Target sequence, a nuclease A inhibitor family protein from Nostocaceae: MAHQTNDSLVESLKQATEGIVYTSESDYPFEVIHWQTNGEPITAETIIKKAGTQKDIAVEVIDFSEFFNPEIPDPDWYGTQEKAEAARYKKLMEIFRHNLSNIQVYRLGEIEVDIYILGQSGNGDIIGLSTKSIET

Starting nanobody sequence: QVQLVESGGGLVQPGRSLRLSCAASGYNISNSIMAWYRQAPGKQRELVASITPEGTGNYADSVKGRFTISRDNGKNTVYLQMNSLKPEDTAVYYCNVLFRGYWGQGTQVTVSS

Folding the sequences together gives this model.
Amino acid sequence: MAHQTNDSLVESLKQATEGIVYTSESDYPFEVIHWQTNGEPITAETIIKKAGTQKDIAVEVIDFSEFFNPEIPDPDWYGTQEKAEAARYKKLMEIFRHNLSNIQVYRLGEIEVDIYILGQSGNGDIIGLSTKSIET
Amino acid sequence: QVQLVESGGGLVQPGRSLRLSCAASGYNISNSIMAWYRQAPGKQRELVASITPEGTGNYADSVKGRFTISRDNGKNTVYLQMNSLKPEDTAVYYCNVLFRGYWGQGTQVTVSS
């Protein structure tokens, strides 16, 4: 068992998301989330409280595997750019799946959508990523 | 809301051509790698072509030399020119933002005599 501390995991996520943006009508970087929650479950209520957003905001939950969807394995006919992009997303997904449990993706809002990709660490903290999507 | 809408499918004889279009809305394709997939009855979905933001296309062996992927970022649209169609090209064709979970509804291509 290779166990990362929460600080080491946060740093791994920062490094893995460097230079990656989430593209919608606008591009937004990923931000690393670390919430010390003492085992509080990942729910819409927890996210709304921690993010300080409106209590009646629209909420949508989607599967982690549908949020990033690289081919496994890569097709052998990929060019250099396809291979590089695939490797970045696969590394990011591996960090989540190896170090976190109950991984969930929440979308909050309608036009300016806050996206939270979150899991629970071994000590019960909530760790993951946030980004934004503009959807008009 | 992100939408990808495929069009241009139909029934054609072997050896003929079709041009598929994929119009995106709620998503700016300009900086994304775009792709076409197809799914034949009873088979797994297959990635057949991709195109970089700069316009470089790459192709699965089964379609290379016959299919050409292109993009018009000003129209937020991706195309697939399918020449020399064969019965084994029969499938529902899907547009996709590569590595993302954005899919269109698909357009049916049927190649039969």
């Amino acid at each position: 068992m290779a166990h990362q501390t929460n600080d080491s995991l946060v740093e791994s996520l920062k490094q893995a998301t460097e230079g990656i943006v989430y593209t919608s009508e606008s591009d937004y970087p990923f931000e690393v989330i670390h919430w010390q929650t003492n085992g509080e479950p990942i729910t819409a209520e927890t996210i709304i409280k921690k993010a300080g957003t409106q209590k009646d905001i629209a909420v949508e939950v989607i599967d982690f595997s549908e949020f990033f969807n690289p081919e496994i394995p890569d097709p052998d006919w990929y060019g250099t750019q396809e291979k590089a992009e695939a490797a970045r997303y696969k590394k990011l997904m591996e960090i989540f799946r190896h170090n976190l449990s109950n991984i969930q993706v929440y979308r909050l809002g309608e036009i300016e959508v806050d996206i939270y990709i979150l899991g629970q660490s071994g000590n019960g903290d909530i760790i993951g990523l946030s980004t934004k999507s503009i959807e008009t | 809301q992100v939408q990808l809408v495929e069009s241009g499918g139909g029934l054609v004889q072997p050896g003929r051509s079709l041009r598929l279009s994929c119009a995106a809305s709620g998503y700016n394709i300009s900086n994304s790698i775009m792709a076409w997939y197809r799914q034949a009855p009873g088979k797994q979905r297959e990635l057949v072509a991709s195109i970089t933001p700069e316009g470089t296309g790459n192709y699965a062996d089964s379609v290379k030399g016959r299919f050409t992927i292109s993009r018009d970022n000003g129209k937020n649209t991706v195309y697939l020119q399918m020449n020399s169609l064969k019965p084994e090209d029969t499938a529902v064709y899907y547009c996709n933002v590569l590595f993302r979970g954005y899919w269109g509804q698909g357009t049916q291509v049927t190649v039969s005599s």

The site is acidic, with aromatic patches. Binder CDR1 meets a target loop at Thr23 and Ser24, CDR2 faces target Trp77, Gln81 and Glu82, and CDR3 sets Phe99 among target Tyr78, Ala86 and Tyr89. Numbering is sequential along each chain, and residues are the binder's unless assigned to the target.

All structures and binding effects here are computed predictions, not measurements. Each round edits the parent sequence, the best design so far.

## Round 1

Introduced into the binder, p.Thr52Ile/p.Arg100Gln/p.Gly101Asn improves predicted affinity. In CDR2, Ile52 extends its packing from target Gln81 to Glu82. In CDR3, Gln100 gives up hydrogen bonds to target Tyr22 and Thr23, and Asn101 loses a backbone bond to target Glu66, while Phe99 shifts toward target Ile72 and Pro73. Better nonpolar packing may outweigh the lost bonds. All three edits carry forward.

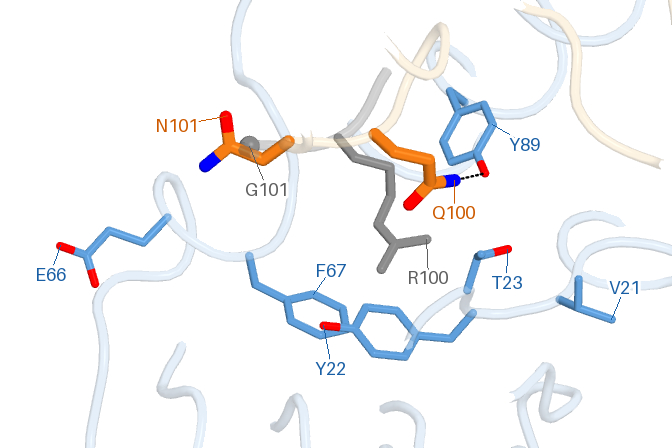
Edits p.Arg100Gln/p.Gly101Asn, old side chains gray and new orange, with target Tyr22, Thr23 and Glu66 in blue. In every panel, a dashed line is a polar contact in that particular model; the text counts only contacts that most of the models share.

## Round 2

Under p.Ser50Tyr/p.Tyr59Trp/p.Phe99Tyr, the interface is expected to become much weaker. All three side chains grow, including Ser50, a hydrogen-bond partner of target Glu82. No reliable binding pose emerges, so contacts cannot explain the loss.

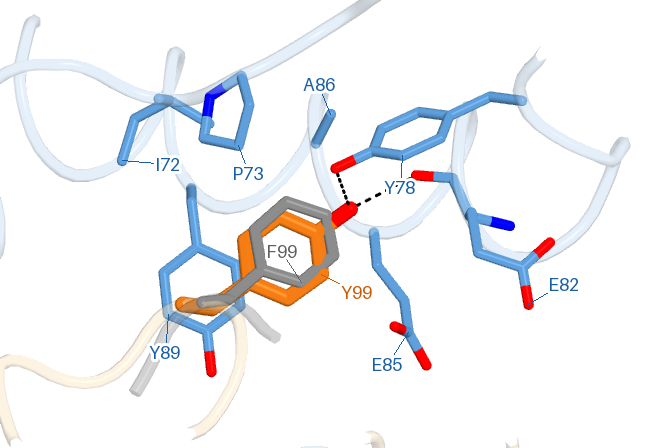
Edit p.Phe99Tyr with target Pro73, Tyr78 and Tyr89.

## Round 3

The pair p.Tyr59His/p.Phe99Tyr appears detrimental to predicted binding. His59, like tyrosine, only grazes target Trp77. Tyr99 adds hydrogen bonds to target Tyr78 and the Pro73 backbone, but both it and Leu98 lose packing against target Tyr78. The new bonds may not repay that loss.

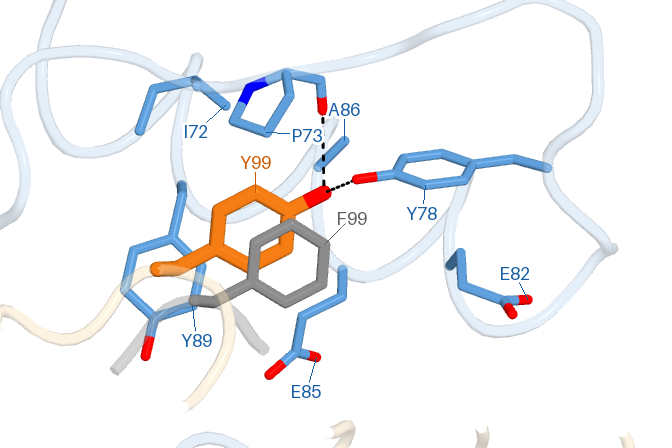
Edit p.Phe99Tyr among target Ile72, Pro73 and Tyr78.

## Round 4

Per the model, p.Asn28Thr/p.Gln100Lys probably impairs recognition of the target. Position 28 in CDR1, previously unengaged, now bonds to the target backbone at Ser24 and Glu25. Lys100 stays as loosely placed as glutamine, so its charge may lack a partner even on this acidic surface.

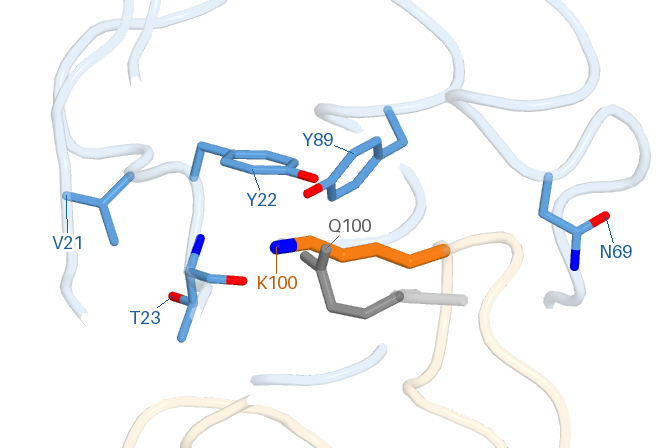
Edit p.Gln100Lys with target Tyr22, Thr23 and Asn69.

## Round 5

With p.Gly26Arg/p.Ser50Lys/p.Tyr59Gln, computed affinity is severely compromised. Lysine replaces the small serine bonded to target Glu82. The charges look complementary, but the complex is too uncertain to show what goes wrong.

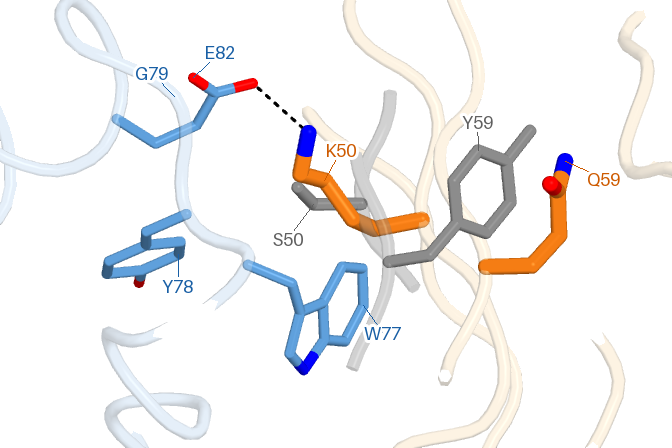
Edits p.Ser50Lys/p.Tyr59Gln with target Trp77 and Glu82.

## Round 6

Under p.Ser50Tyr/p.Asn58His, the modelled interface becomes neither clearly stronger nor weaker. His58 stays against target Trp77 but drops the hydrogen bond to target Glu82. Tyr50 keeps its own bond to that carboxylate and reaches target Trp77, Tyr78 and the Gly79 backbone, while Ile52 loses its packing. Gains and losses plausibly cancel, and the parent sequence stays.

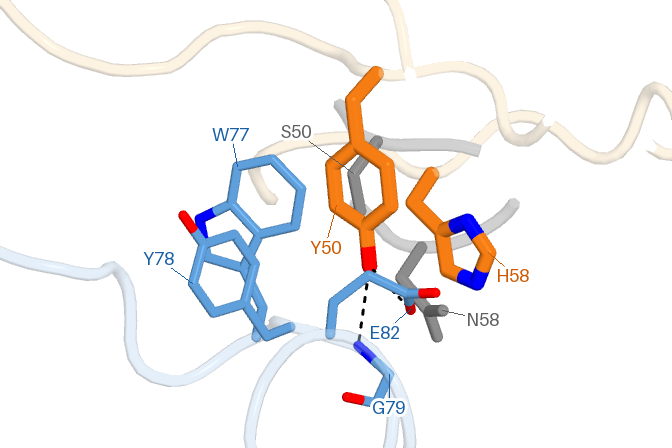
Edits p.Ser50Tyr/p.Asn58His with target Trp77, Gly79 and Glu82.

## Round 7

The pair p.Gly26Arg/p.Phe99Tyr appears largely inconsequential for predicted binding. Arg26 leans on target Glu25, which glycine only brushes, and bonds to the target Thr136 backbone. Tyr99 repeats its round 3 hydrogen bonds, now with packing against target Tyr78 preserved, which may explain the milder result. Neither edit is kept.

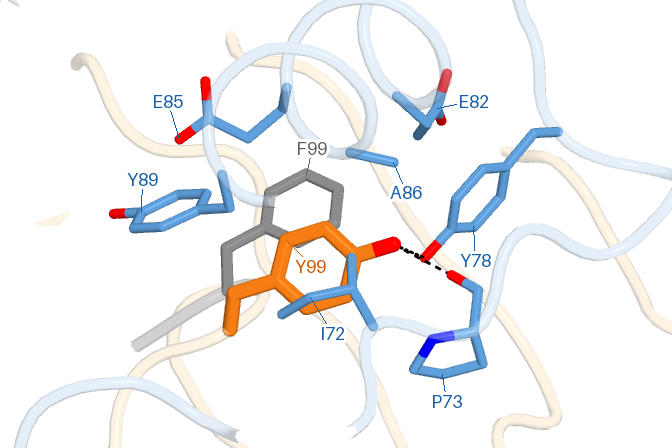
Edit p.Phe99Tyr with target Pro73, Tyr78 and Ala86.

## Round 8

Per the model, p.Gly26Asp/p.Asn58Pro/p.Tyr59Trp probably impairs recognition severely. Proline cannot donate the hydrogen bond that Asn58 gives target Glu82, and Asp26 could repel target Glu25. Without a dependable pose, both ideas remain conjecture.

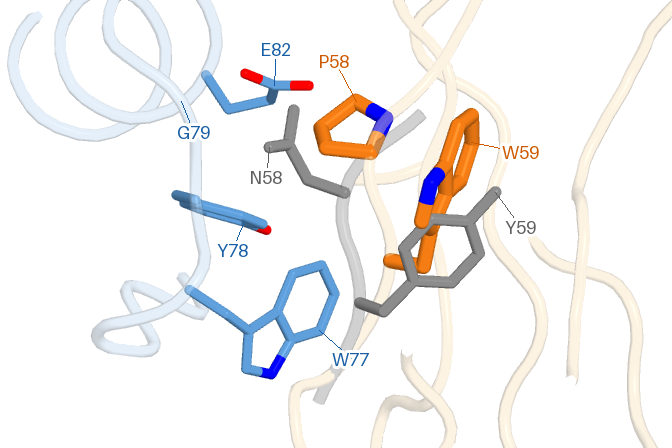
Edits p.Asn58Pro/p.Tyr59Trp with target Trp77 and Glu82.

## Round 9

Introduced into CDR2, p.Ile51Trp/p.Ile52Met/p.Tyr59Phe lowers predicted affinity. Met52 still covers target Gln81 and Glu82, Phe59 still skims target Trp77, and Trp51 loses a marginal contact with target Glu82. These small differences leave the drop unexplained.

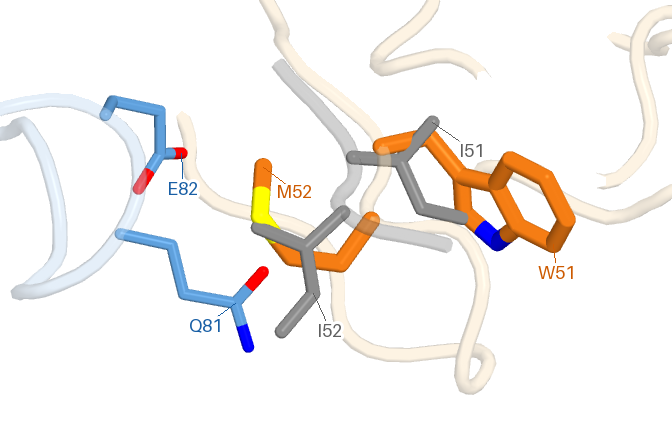
Edits p.Ile51Trp/p.Ile52Met with target Gln81 and Glu82.

## Round 10

Under p.Tyr27Asn/p.Ser50Ala, the interface is predicted to become stronger. The smaller Asn27 touches target Ser24 as well as Thr23. New hydrogen bonds link Gly26 to the backbone of target Glu25, and Gln100 to that of target Val21 and Thr23. Ala50 surrenders its bond to target Glu82, though Asn58 retains one. Closer seating on the target loop may drive the gain. Both edits carry forward.

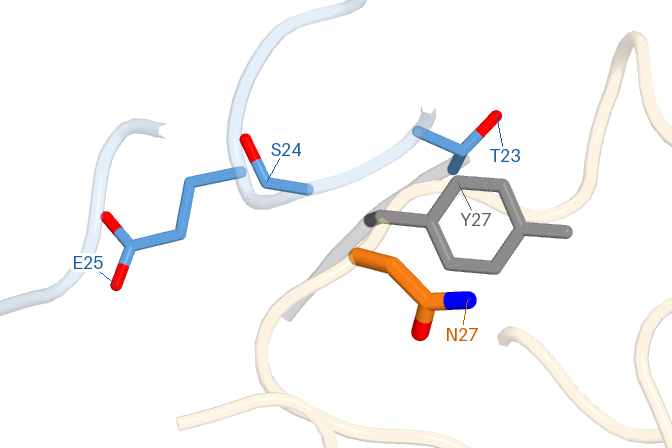
Edit p.Tyr27Asn with target Thr23, Ser24 and Glu25.

## Round 11

The set p.Ile52Leu/p.Asn58Leu/p.Tyr59Ile appears highly detrimental to predicted binding. Leu52 loses target Gln81, Ile59 remains peripheral, and Phe99 slips off target Tyr78. Leu58 touches target Glu82 but cannot hydrogen-bond to it. With alanine at position 50, that carboxylate may be covered without a polar partner.

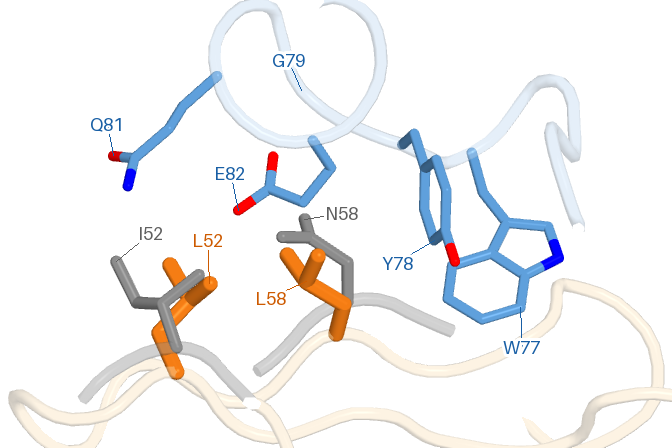
Edits p.Ile52Leu/p.Asn58Leu with target Trp77, Gln81 and Glu82.

## Round 12

Per the model, p.Ile52His/p.Asn58Tyr/p.Asn101Ser probably damages recognition badly. Rings replace two residues that meet target Glu82, and serine shortens a side chain bonded to the target backbone at Ser65 and Glu66. No trustworthy pose is available to separate these effects.

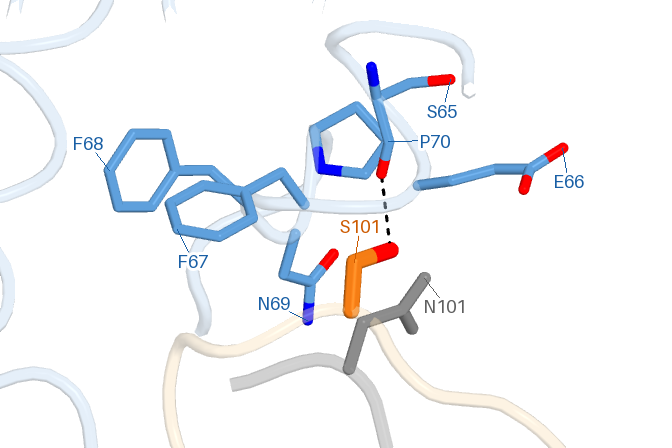
Edit p.Asn101Ser with target Ser65, Glu66 and Asn69.

## Round 13

With p.Asn58Glu/p.Gln100Met, expected affinity is compromised. Glu58 rests against target Trp77 and Gly79 but loses the bond to target Glu82, which it may repel. Met100 trades bonds to the target Val21 and Thr23 backbone for packing against target Tyr22 and Phe68. Either polar loss could matter.

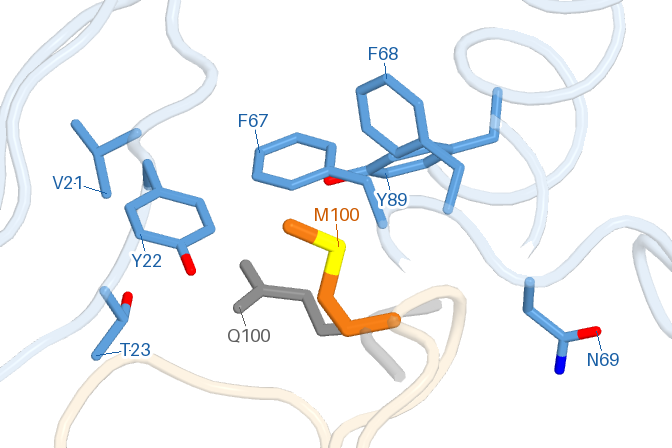
Edit p.Gln100Met with target Tyr22, Thr23 and Phe68.

## Round 14

Under p.Asn27Tyr/p.Glu54Met, the modelled interface becomes weaker. Met54 loses a faint contact with target Gln81. Restored Tyr27 misses target Ser24, and the bonds from Gly26 to target Glu25 and Gln100 to target Val21 disappear. This partial reversal of round 10 suggests that asparagine suits the loop better.

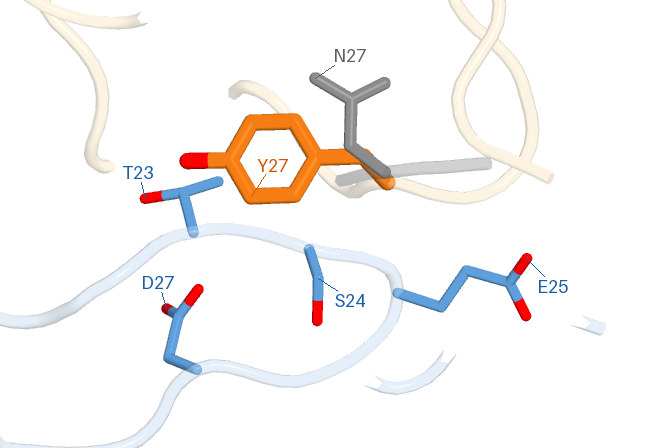
Edit p.Asn27Tyr with target Thr23, Ser24 and Glu25.

## Round 15

The pair p.Asn28Gly/p.Asn31His appears beneficial to predicted binding. Neither asparagine holds the target firmly, whereas Gly28 pairs backbone to backbone with target Glu25 and His31 hydrogen-bonds to target Asp27. Gln1 gains bonds to target Ser133 and Glu135, although Gly26 loses its bond and Asn27 its packing. Glycine's flexibility and histidine's reach may let CDR1 resettle. Both edits carry forward.

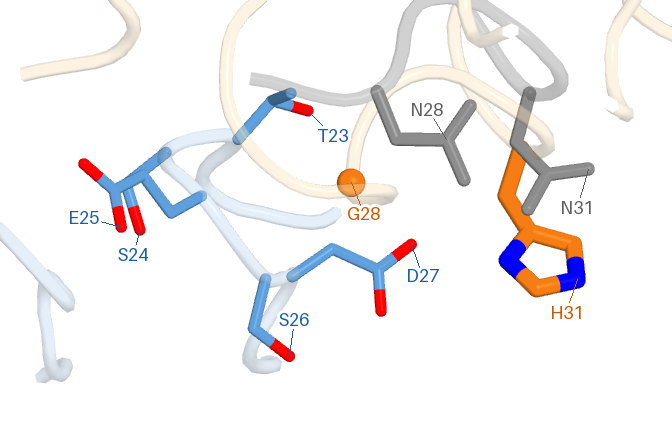
Edits p.Asn28Gly/p.Asn31His with target Glu25 and Asp27.

## Round 16

Per the model, p.Ile33Leu/p.Asn101Thr probably impairs recognition. Leu33 in CDR1 and Ile52 both lose target Glu82, though Ala50 and Leu98 now meet it. Thr101 shifts its hydrogen bonding along the target backbone from Ser65 to Glu66 and Phe67, and His31 releases target Asp27. Altered side-chain branching may disturb the fit.

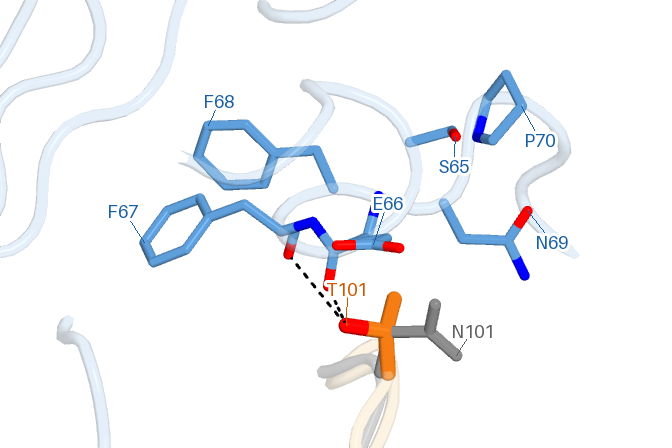
Edit p.Asn101Thr with target Ser65, Glu66 and Phe67.

## Round 17

Introduced together, p.Asn27Tyr/p.Gly28Pro/p.Leu98Val sharply reduces predicted affinity. Positions 27 and 28 exchange backbone bonds to target Glu25 for packing along that loop, and proline has no amide hydrogen to offer. The shorter Val98 touches target Pro73 instead of Tyr78. Both regions may contribute to the loss.

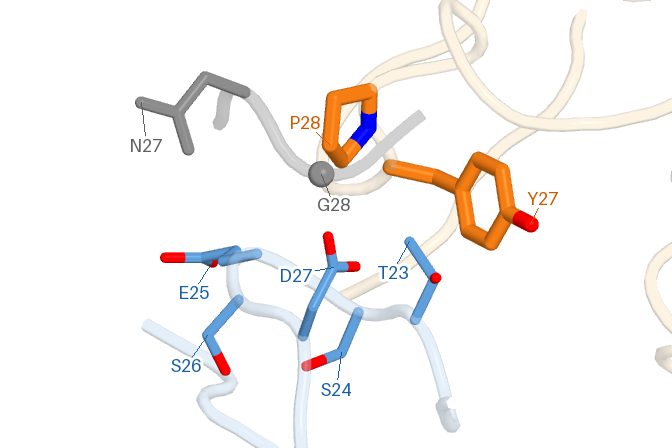
Edits p.Asn27Tyr/p.Gly28Pro with target Thr23, Ser24 and Glu25.

## Round 18

Under p.Phe99Leu/p.Gln100Thr, the interface is expected to become far weaker. Leu99 gains a backbone bond to target Asn69 but no longer reaches target Pro73 or Tyr78. Thr100 loses target Tyr22 and the bond to target Thr23. Both replacements may be too small for their sites.

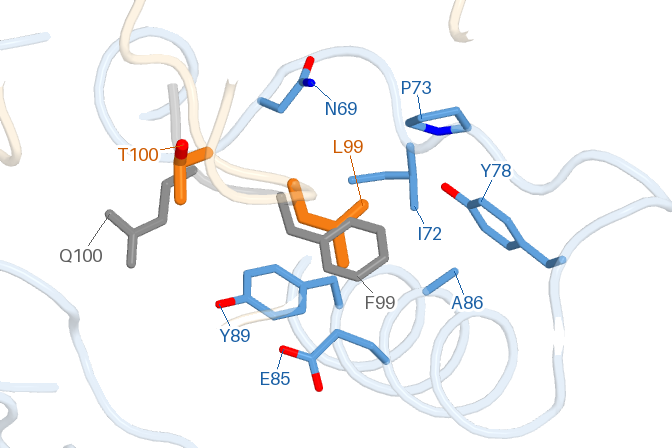
Edits p.Phe99Leu/p.Gln100Thr with target Asn69, Pro73 and Tyr78.

## What the target favors

The best design combines rounds 1, 10 and 15, and is predicted to bind far better than the start, with a confidently modelled interface.

Final sequence: QVQLVESGGGLVQPGRSLRLSCAASGNGISHSIMAWYRQAPGKQRELVAAIIPEGTGNYADSVKGRFTISRDNGKNTVYLQMNSLKPEDTAVYYCNVLFQNYWGQGTQVTVSS

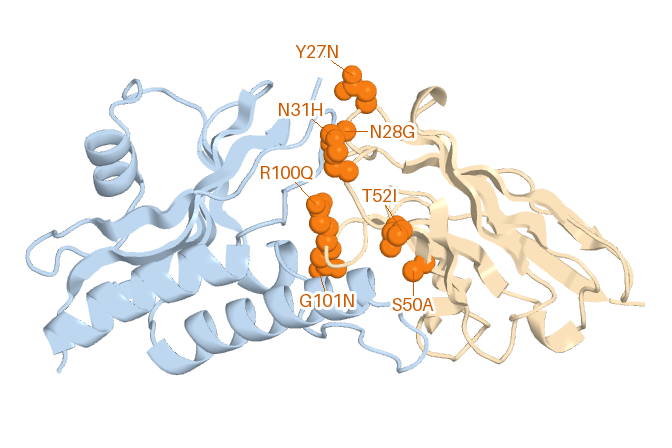
The final complex, target pale blue and binder pale orange, with side chains changed from the start as orange spheres.

Every round changes several residues, so individual preferences are inferences. The predictions favor an aromatic ring at position 99, spanning target Pro73, Tyr78 and Tyr89, with nonpolar support from Ile33, Leu47, Ile52 and Leu98. Target Glu82 seems to need a hydrogen-bond donor, here Asn58, which lets position 50 be small.

Along the target loop from Thr23 to Asp27, they favor Asn27 and flexible Gly28 for backbone pairing, with His31 as a polar partner. In CDR3, the neutral amides Gln100 and Asn101 suit the exposed target backbone.

They disfavor designs with proline at 28 or 58, tyrosine at 27, smaller residues at 99 and 100, or no donor for target Glu82. Added positive charge brings no evident gain. Tyr59 is best left alone, since every design replacing it fares worse despite its slight contact.